# A nanobody on the helices of a Patella globin

The surface this nanobody covers is a mostly helical face of a globin from the limpet Patella, where charged side chains sit among small hydrophobic patches. All structures and binding effects here come from computation, and none has been measured.

The target, possibly one domain of the protein: MTTICNMGCGSSQNGTTGSETMLTKQDEELIRTSWAEFKNGDVVMDGLHMYYRFFETNPEAKEFFGFAKEGEVNAENNKFRAHVKNVFDIVGGAVDGMDNITEVKEICYDLGVRHKAYGVPSKYFKVVGNSLIYALDRKLHLDSNTKKAWVRLYSIIESEAKRGMAAA

The starting nanobody: QVQLQESGGGLVQPGGSLRLSCAASGSISKINEMGWYRQAPGKQREPVAISPSSGITNYAEPVKGRFTISRDNAQNKVYLQMNSLKPEDTAVYYCWLLDLGRRRQSWGQGTQVTVSS

Residues are numbered sequentially along each chain, not by an antibody scheme. At the start, the binder's CDR1 forms salt bridges with target Asp89 and Arg114, and CDR2 reaches Ala82 and Tyr118. CDR3 lies across Ile90, Glu103 and Ile107, while the framework covers Val113, Arg114 and Ala117.

Each variant is compared with the baseline, the best design so far. Substitutions are always in the binder.

## CDR2 opposite Ala82 and Asn86

For p.Pro52Phe, in CDR2, the predicted effect on binding is strongly unfavorable. Pro52 only grazes target Asn86, and with phenylalanine the complex can no longer be placed reliably. A bulky ring may not fit here.

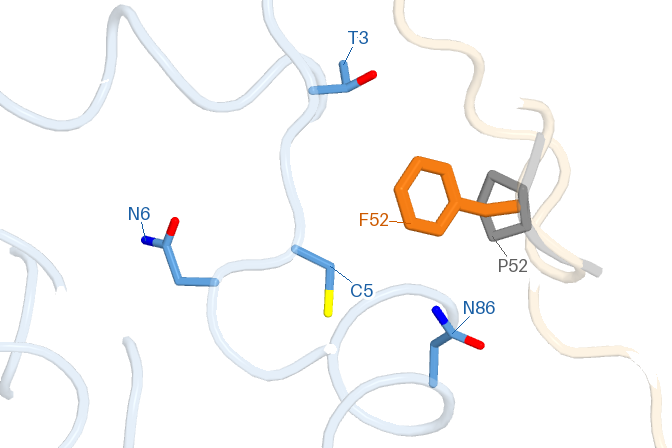
The p.Pro52Phe site with target Thr3, Cys5, Asn6 and Asn86, showing the old side chain in gray, the new one in orange and the target in blue. Only one of the repeated predictions is pictured each time, with dashes for its possible hydrogen bonds; a bond that most other predictions lack is treated as absent in the text.

With p.Ser54Asp, we'd expect much weaker binding than the baseline's. Ser54 rests against target Ala82, whereas aspartate only skims Ala82, Lys85 and Asn86. Even with a lysine nearby, the larger, charged group seems to sit poorly against the helix.

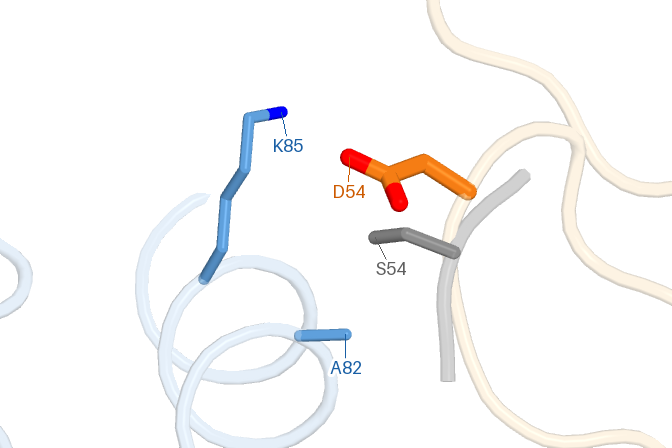
Substitution p.Ser54Asp beside target Ala82 and Lys85.

The p.Pro52Ser variant is predicted to bind more tightly and becomes the baseline. Serine touches target Asn86 as lightly as proline does, but binder Ile56 now meets Ala82, and the hydrogen bond to Asp110 passes from binder Tyr37 to Gln105. Removing proline's rigid ring may let the loop settle.

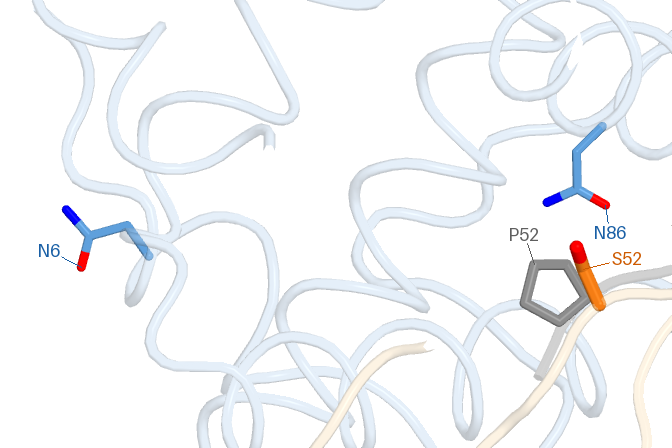
Substitution p.Pro52Ser near target Asn6 and Asn86.

## Across the face, from Lys85 to Tyr118

Together, p.Asn58Ser and p.Leu100Gly sharply reduce predicted engagement. In the baseline, Asn58 of CDR2 lies against target Tyr118 and Leu100 of CDR3 against Asp89. The variant has no dependable binding mode. Shortening both side chains may remove too much contact, though their shares cannot be separated.

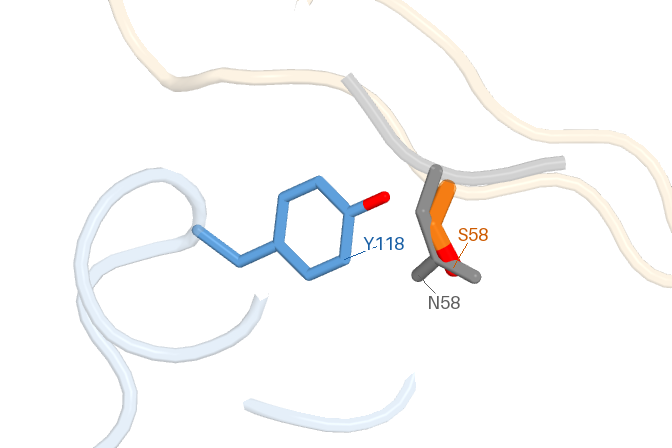
Substitution p.Asn58Ser beside target Tyr118.

Against the baseline, p.Ile50Tyr with p.Leu98Phe ranks far lower for predicted binding. Ile50 in CDR2 leans on target Arg114, and Leu98 in CDR3 makes a hydrophobic contact with Ile107. With two aromatic replacements, the nanobody's position becomes uncertain. Either ring could be crowding the interface.

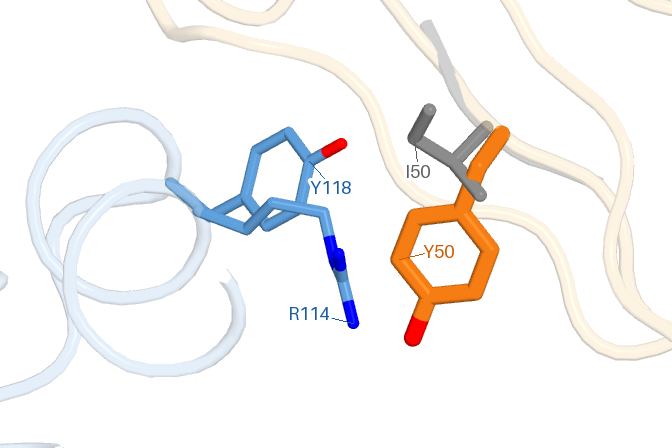
Substitution p.Ile50Tyr near target Arg114 and Tyr118.

The computed verdict on p.Lys30Arg with p.Ser52Phe is strongly unfavorable. Lys30 in CDR1 pairs with target Asp89, close to the like-charged Lys85, while Ser52 brushes Asn86. No trustworthy complex emerges for the variant. Phe52 has already had this effect alone, so we learn little about arginine.

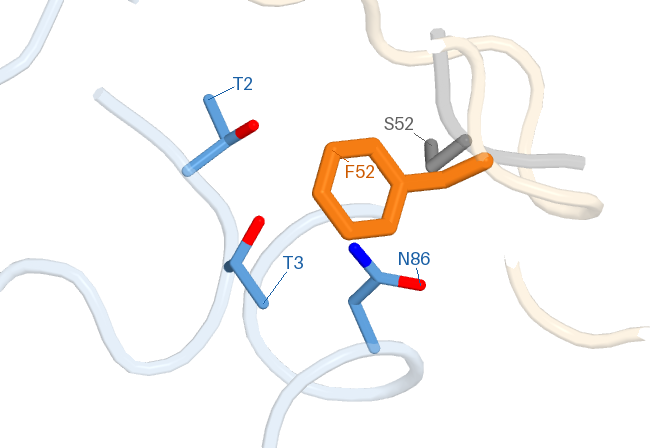
Substitution p.Ser52Phe with target Thr2, Thr3 and Asn86.

We'd expect p.Glu33Asp, in CDR1, to weaken binding. Both acids form a salt bridge with target Arg114, and the Asp110 hydrogen bond moves back from binder Gln105 to Tyr37. Aspartate is one carbon shorter and may reach the arginine less comfortably, but the contacts don't settle the cause.

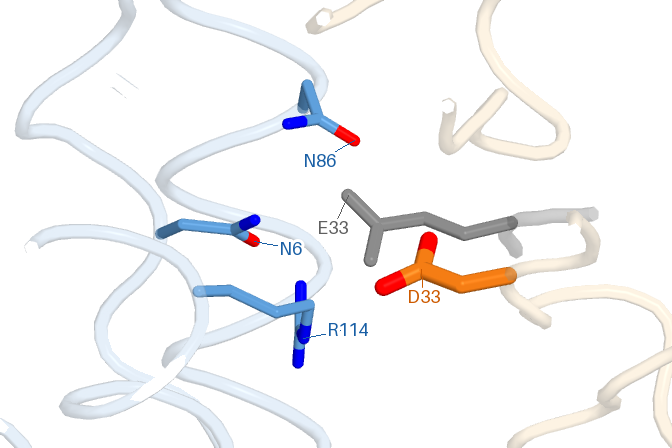
Substitution p.Glu33Asp with target Asn6, Asn86 and Arg114.

Combining p.Asn32Thr in CDR1 with p.Asn58Gln is predicted to loosen binding. Position 32 still grazes target Asp89, position 58 still lies against Tyr118, and Tyr37 again takes the Asp110 hydrogen bond from Gln105. Such similar contacts offer no clear explanation.

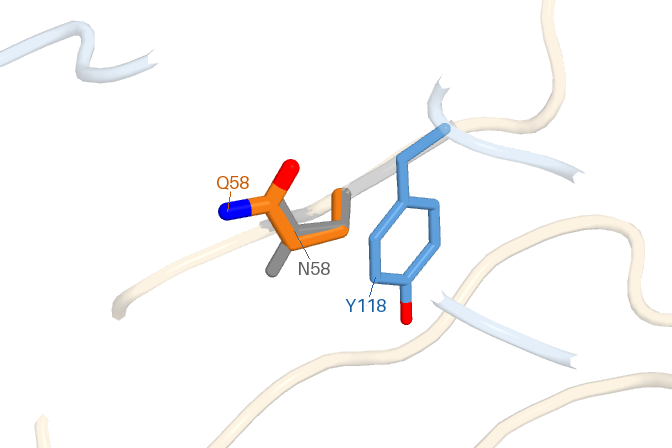
Substitution p.Asn58Gln beside target Tyr118.

## The flanks and tip of CDR2

The pair p.Ile50Val and p.Ile56Ser improves predicted engagement, and both substitutions join the baseline. Val50 only brushes target Arg114 and Tyr118, giving up isoleucine's firmer contact with the arginine, while Ser56 keeps the contact with Ala82.

Elsewhere, binder Glu33 gains a hydrogen bond to Asn86, Ser52 closes in on that same residue, and Ser54 meets Lys85. Less bulk may let CDR2 approach the helix more closely, although neither substitution can be credited alone.

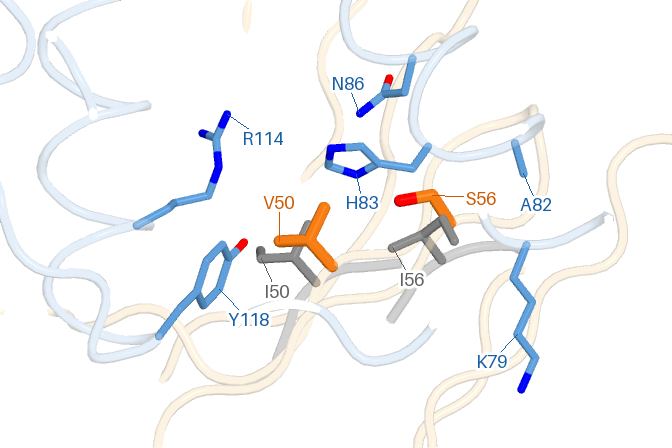
Substitutions p.Ile50Val and p.Ile56Ser among target Lys79, Ala82, His83, Asn86, Arg114 and Tyr118.

The p.Tyr59Phe variant ranks level with the baseline for predicted binding and is not kept. Either ring makes only glancing contact with target Ala117 and Tyr118, though binder Ser56 loses its contact with Ala82. The tyrosine hydroxyl appears to contribute little.

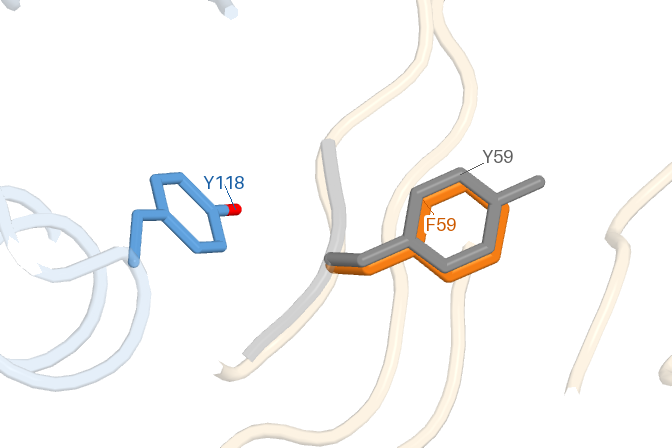
Substitution p.Tyr59Phe near target Tyr118.

For p.Ser54Val with p.Asn58Phe, the predicted effect is strongly unfavorable. In the baseline, Ser54 hydrogen-bonds to the backbone of target Ala82 and nestles against Ala82 and Lys85. Valine cannot make that bond and meets Asn86 instead. Phe58 keeps asparagine's contact with Tyr118 and also lies against Thr2.

The nanobody shifts, costing Glu33 both its Arg114 salt bridge and its Asn86 hydrogen bond, and Ser52 its Asn86 contact. The added hydrophobic bulk seems to displace a polar network.

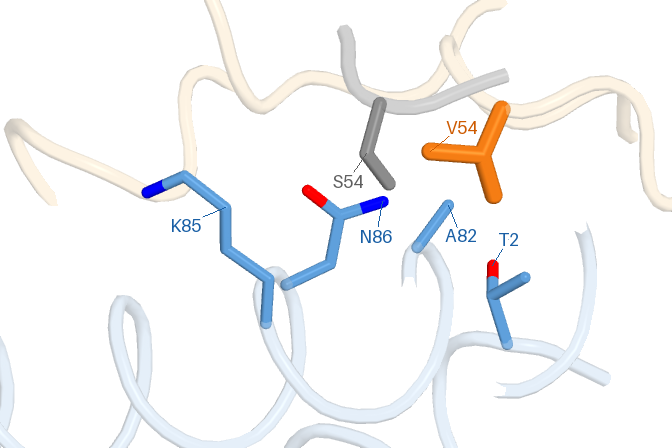
Substitution p.Ser54Val with target Thr2, Ala82, Lys85 and Asn86.

## CDR3 and its surroundings

With p.Gly101Arg, we'd expect stronger binding, and it is carried forward. Neither glycine nor arginine holds a lasting contact with the target. Binder Ile31 gains contact with Asp89 as Leu100 loses it, and Gln105 no longer rests on Asp110. Arginine might restrain the loop or complement nearby acidic residues, but the contacts show no direct reason.

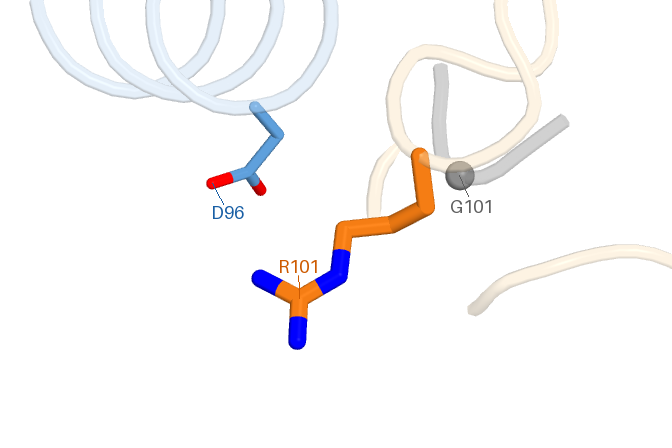
Substitution p.Gly101Arg with target Asp96.

## CDR2 between the N-terminus and the helices

The p.Thr57Pro variant is predicted to bind more loosely than the baseline. The backbone of Thr57 hydrogen-bonds to target Thr2, while proline merely grazes Met1, and binder Ser54 loses contact with Lys85. Proline lacks a backbone NH and restricts the chain's shape, and either could cost that bond.

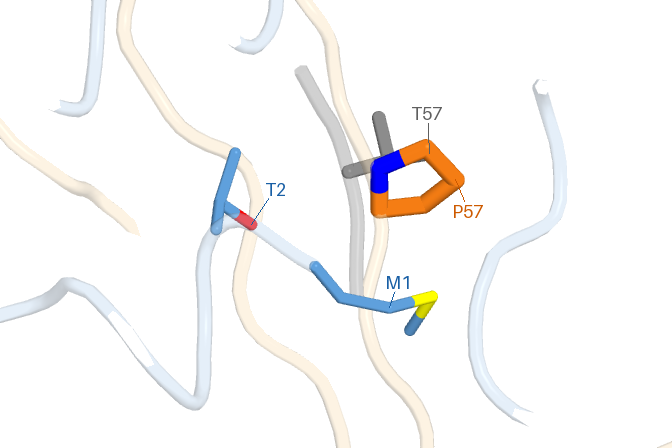
Substitution p.Thr57Pro beside target Met1 and Thr2.

Predicted engagement with p.Ser56Thr is comparable to the baseline's, so serine stays. Threonine keeps the contact with target Ala82 and adds His83, while binder Ser54 picks up Asn86. There appears to be room for the extra methyl group, but no clear reward.

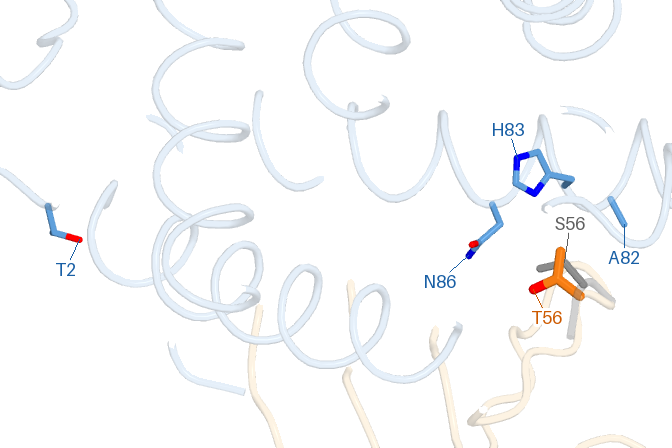
Substitution p.Ser56Thr among target Thr2, Ala82, His83 and Asn86.

Set against the baseline, p.Ser54Ile ranks far lower for predicted binding. Isoleucine trades the hydrogen bond to target Ala82, and the contacts with Ala82 and Lys85, for contact with Asn86. Binder Ser52 loses its hold on Asn86, and Tyr37 switches its hydrogen bond from Asp110 to Arg114 as Gln105 bonds to Asp110. This single substitution suggests, as aspartate does, that position 54 needs serine's small size and hydroxyl.

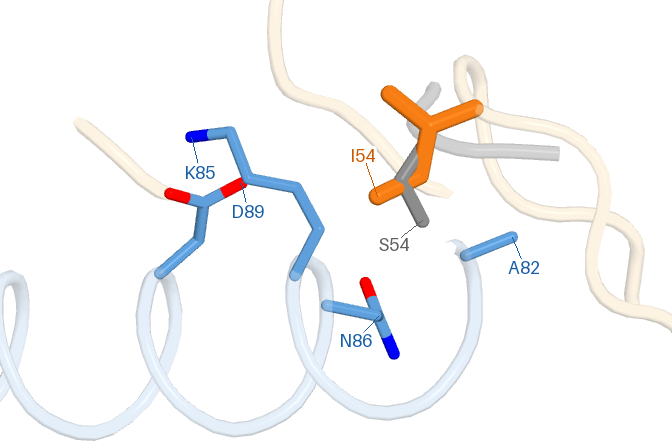
Substitution p.Ser54Ile with target Ala82, Lys85, Asn86 and Asp89.

The computed call on p.Ser54Val with p.Asn58Trp is strongly unfavorable. By now, baseline Asn58 hydrogen-bonds to target Thr2 and to the backbone of Thr2 and Thr3, while lying against Thr2 and Tyr118. Ser54 still anchors to Ala82. With both replaced, no reliable arrangement is found, plausibly because two compact polar anchors give way to bulkier, hydrophobic groups.

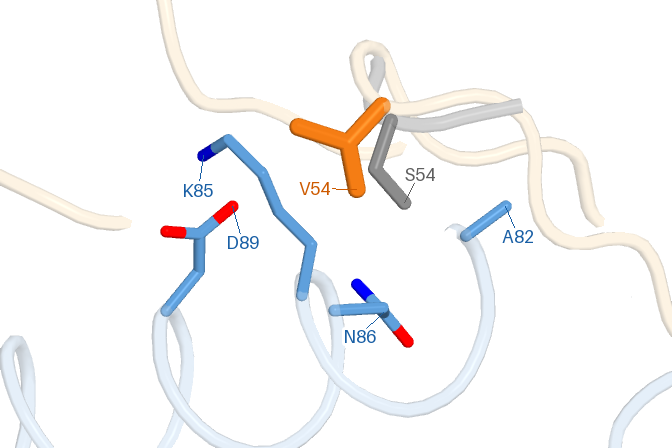
Substitution p.Ser54Val with target Ala82, Lys85, Asn86 and Asp89, shown with the variant laid onto the earlier design's pose.

## What this surface asks of a binder

The best design carries p.Ile50Val, p.Pro52Ser, p.Ile56Ser and p.Gly101Arg. It is predicted to bind far better than the starting nanobody, with a confidently modelled interface.

Its sequence: QVQLQESGGGLVQPGGSLRLSCAASGSISKINEMGWYRQAPGKQREPVAVSSSSGSTNYAEPVKGRFTISRDNAQNKVYLQMNSLKPEDTAVYYCWLLDLRRRRQSWGQGTQVTVSS

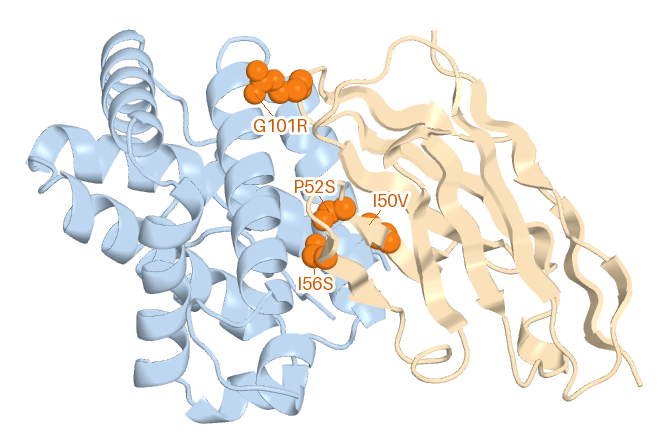
The whole final complex, with the target in pale blue, the binder in pale orange and side chains that differ from the start as orange spheres.

The predictions favor a compact, polar CDR2. Binder Ser52 meets target Asn86, Ser54 bonds to the Ala82 backbone, and serine or threonine suits position 56. Thr57 and Asn58 hold the target's N-terminus, with Asn58 also against Tyr118. Every replacement of Asn58 fares worse, though always alongside another substitution.

At target Arg114, the models prefer glutamate to aspartate at binder position 33, with Tyr37, Pro47 and Trp96 surrounding the arginine. Tyr37 also bonds to Asp110, and Glu61 and Lys64 bond to the backbone at Ala117 and Tyr118. Binder Leu98 and Leu100 supply aliphatic contacts to Ile107 and Ile90, Ile31 rests on Asp89, and Arg103 pairs with Glu103. Arginine is favored over glycine at 101, for reasons that remain unclear.

The predictions argue against an aromatic ring at binder position 52, a charged or branched hydrophobic residue at 54, and proline at 57. Aromatics at 50, 58 and 98 and glycine at 100 are also suspect, on evidence from paired substitutions only. Above all, the models favor small CDR2 side chains that keep their hydrogen bonds and leave room for the loop to approach the helix.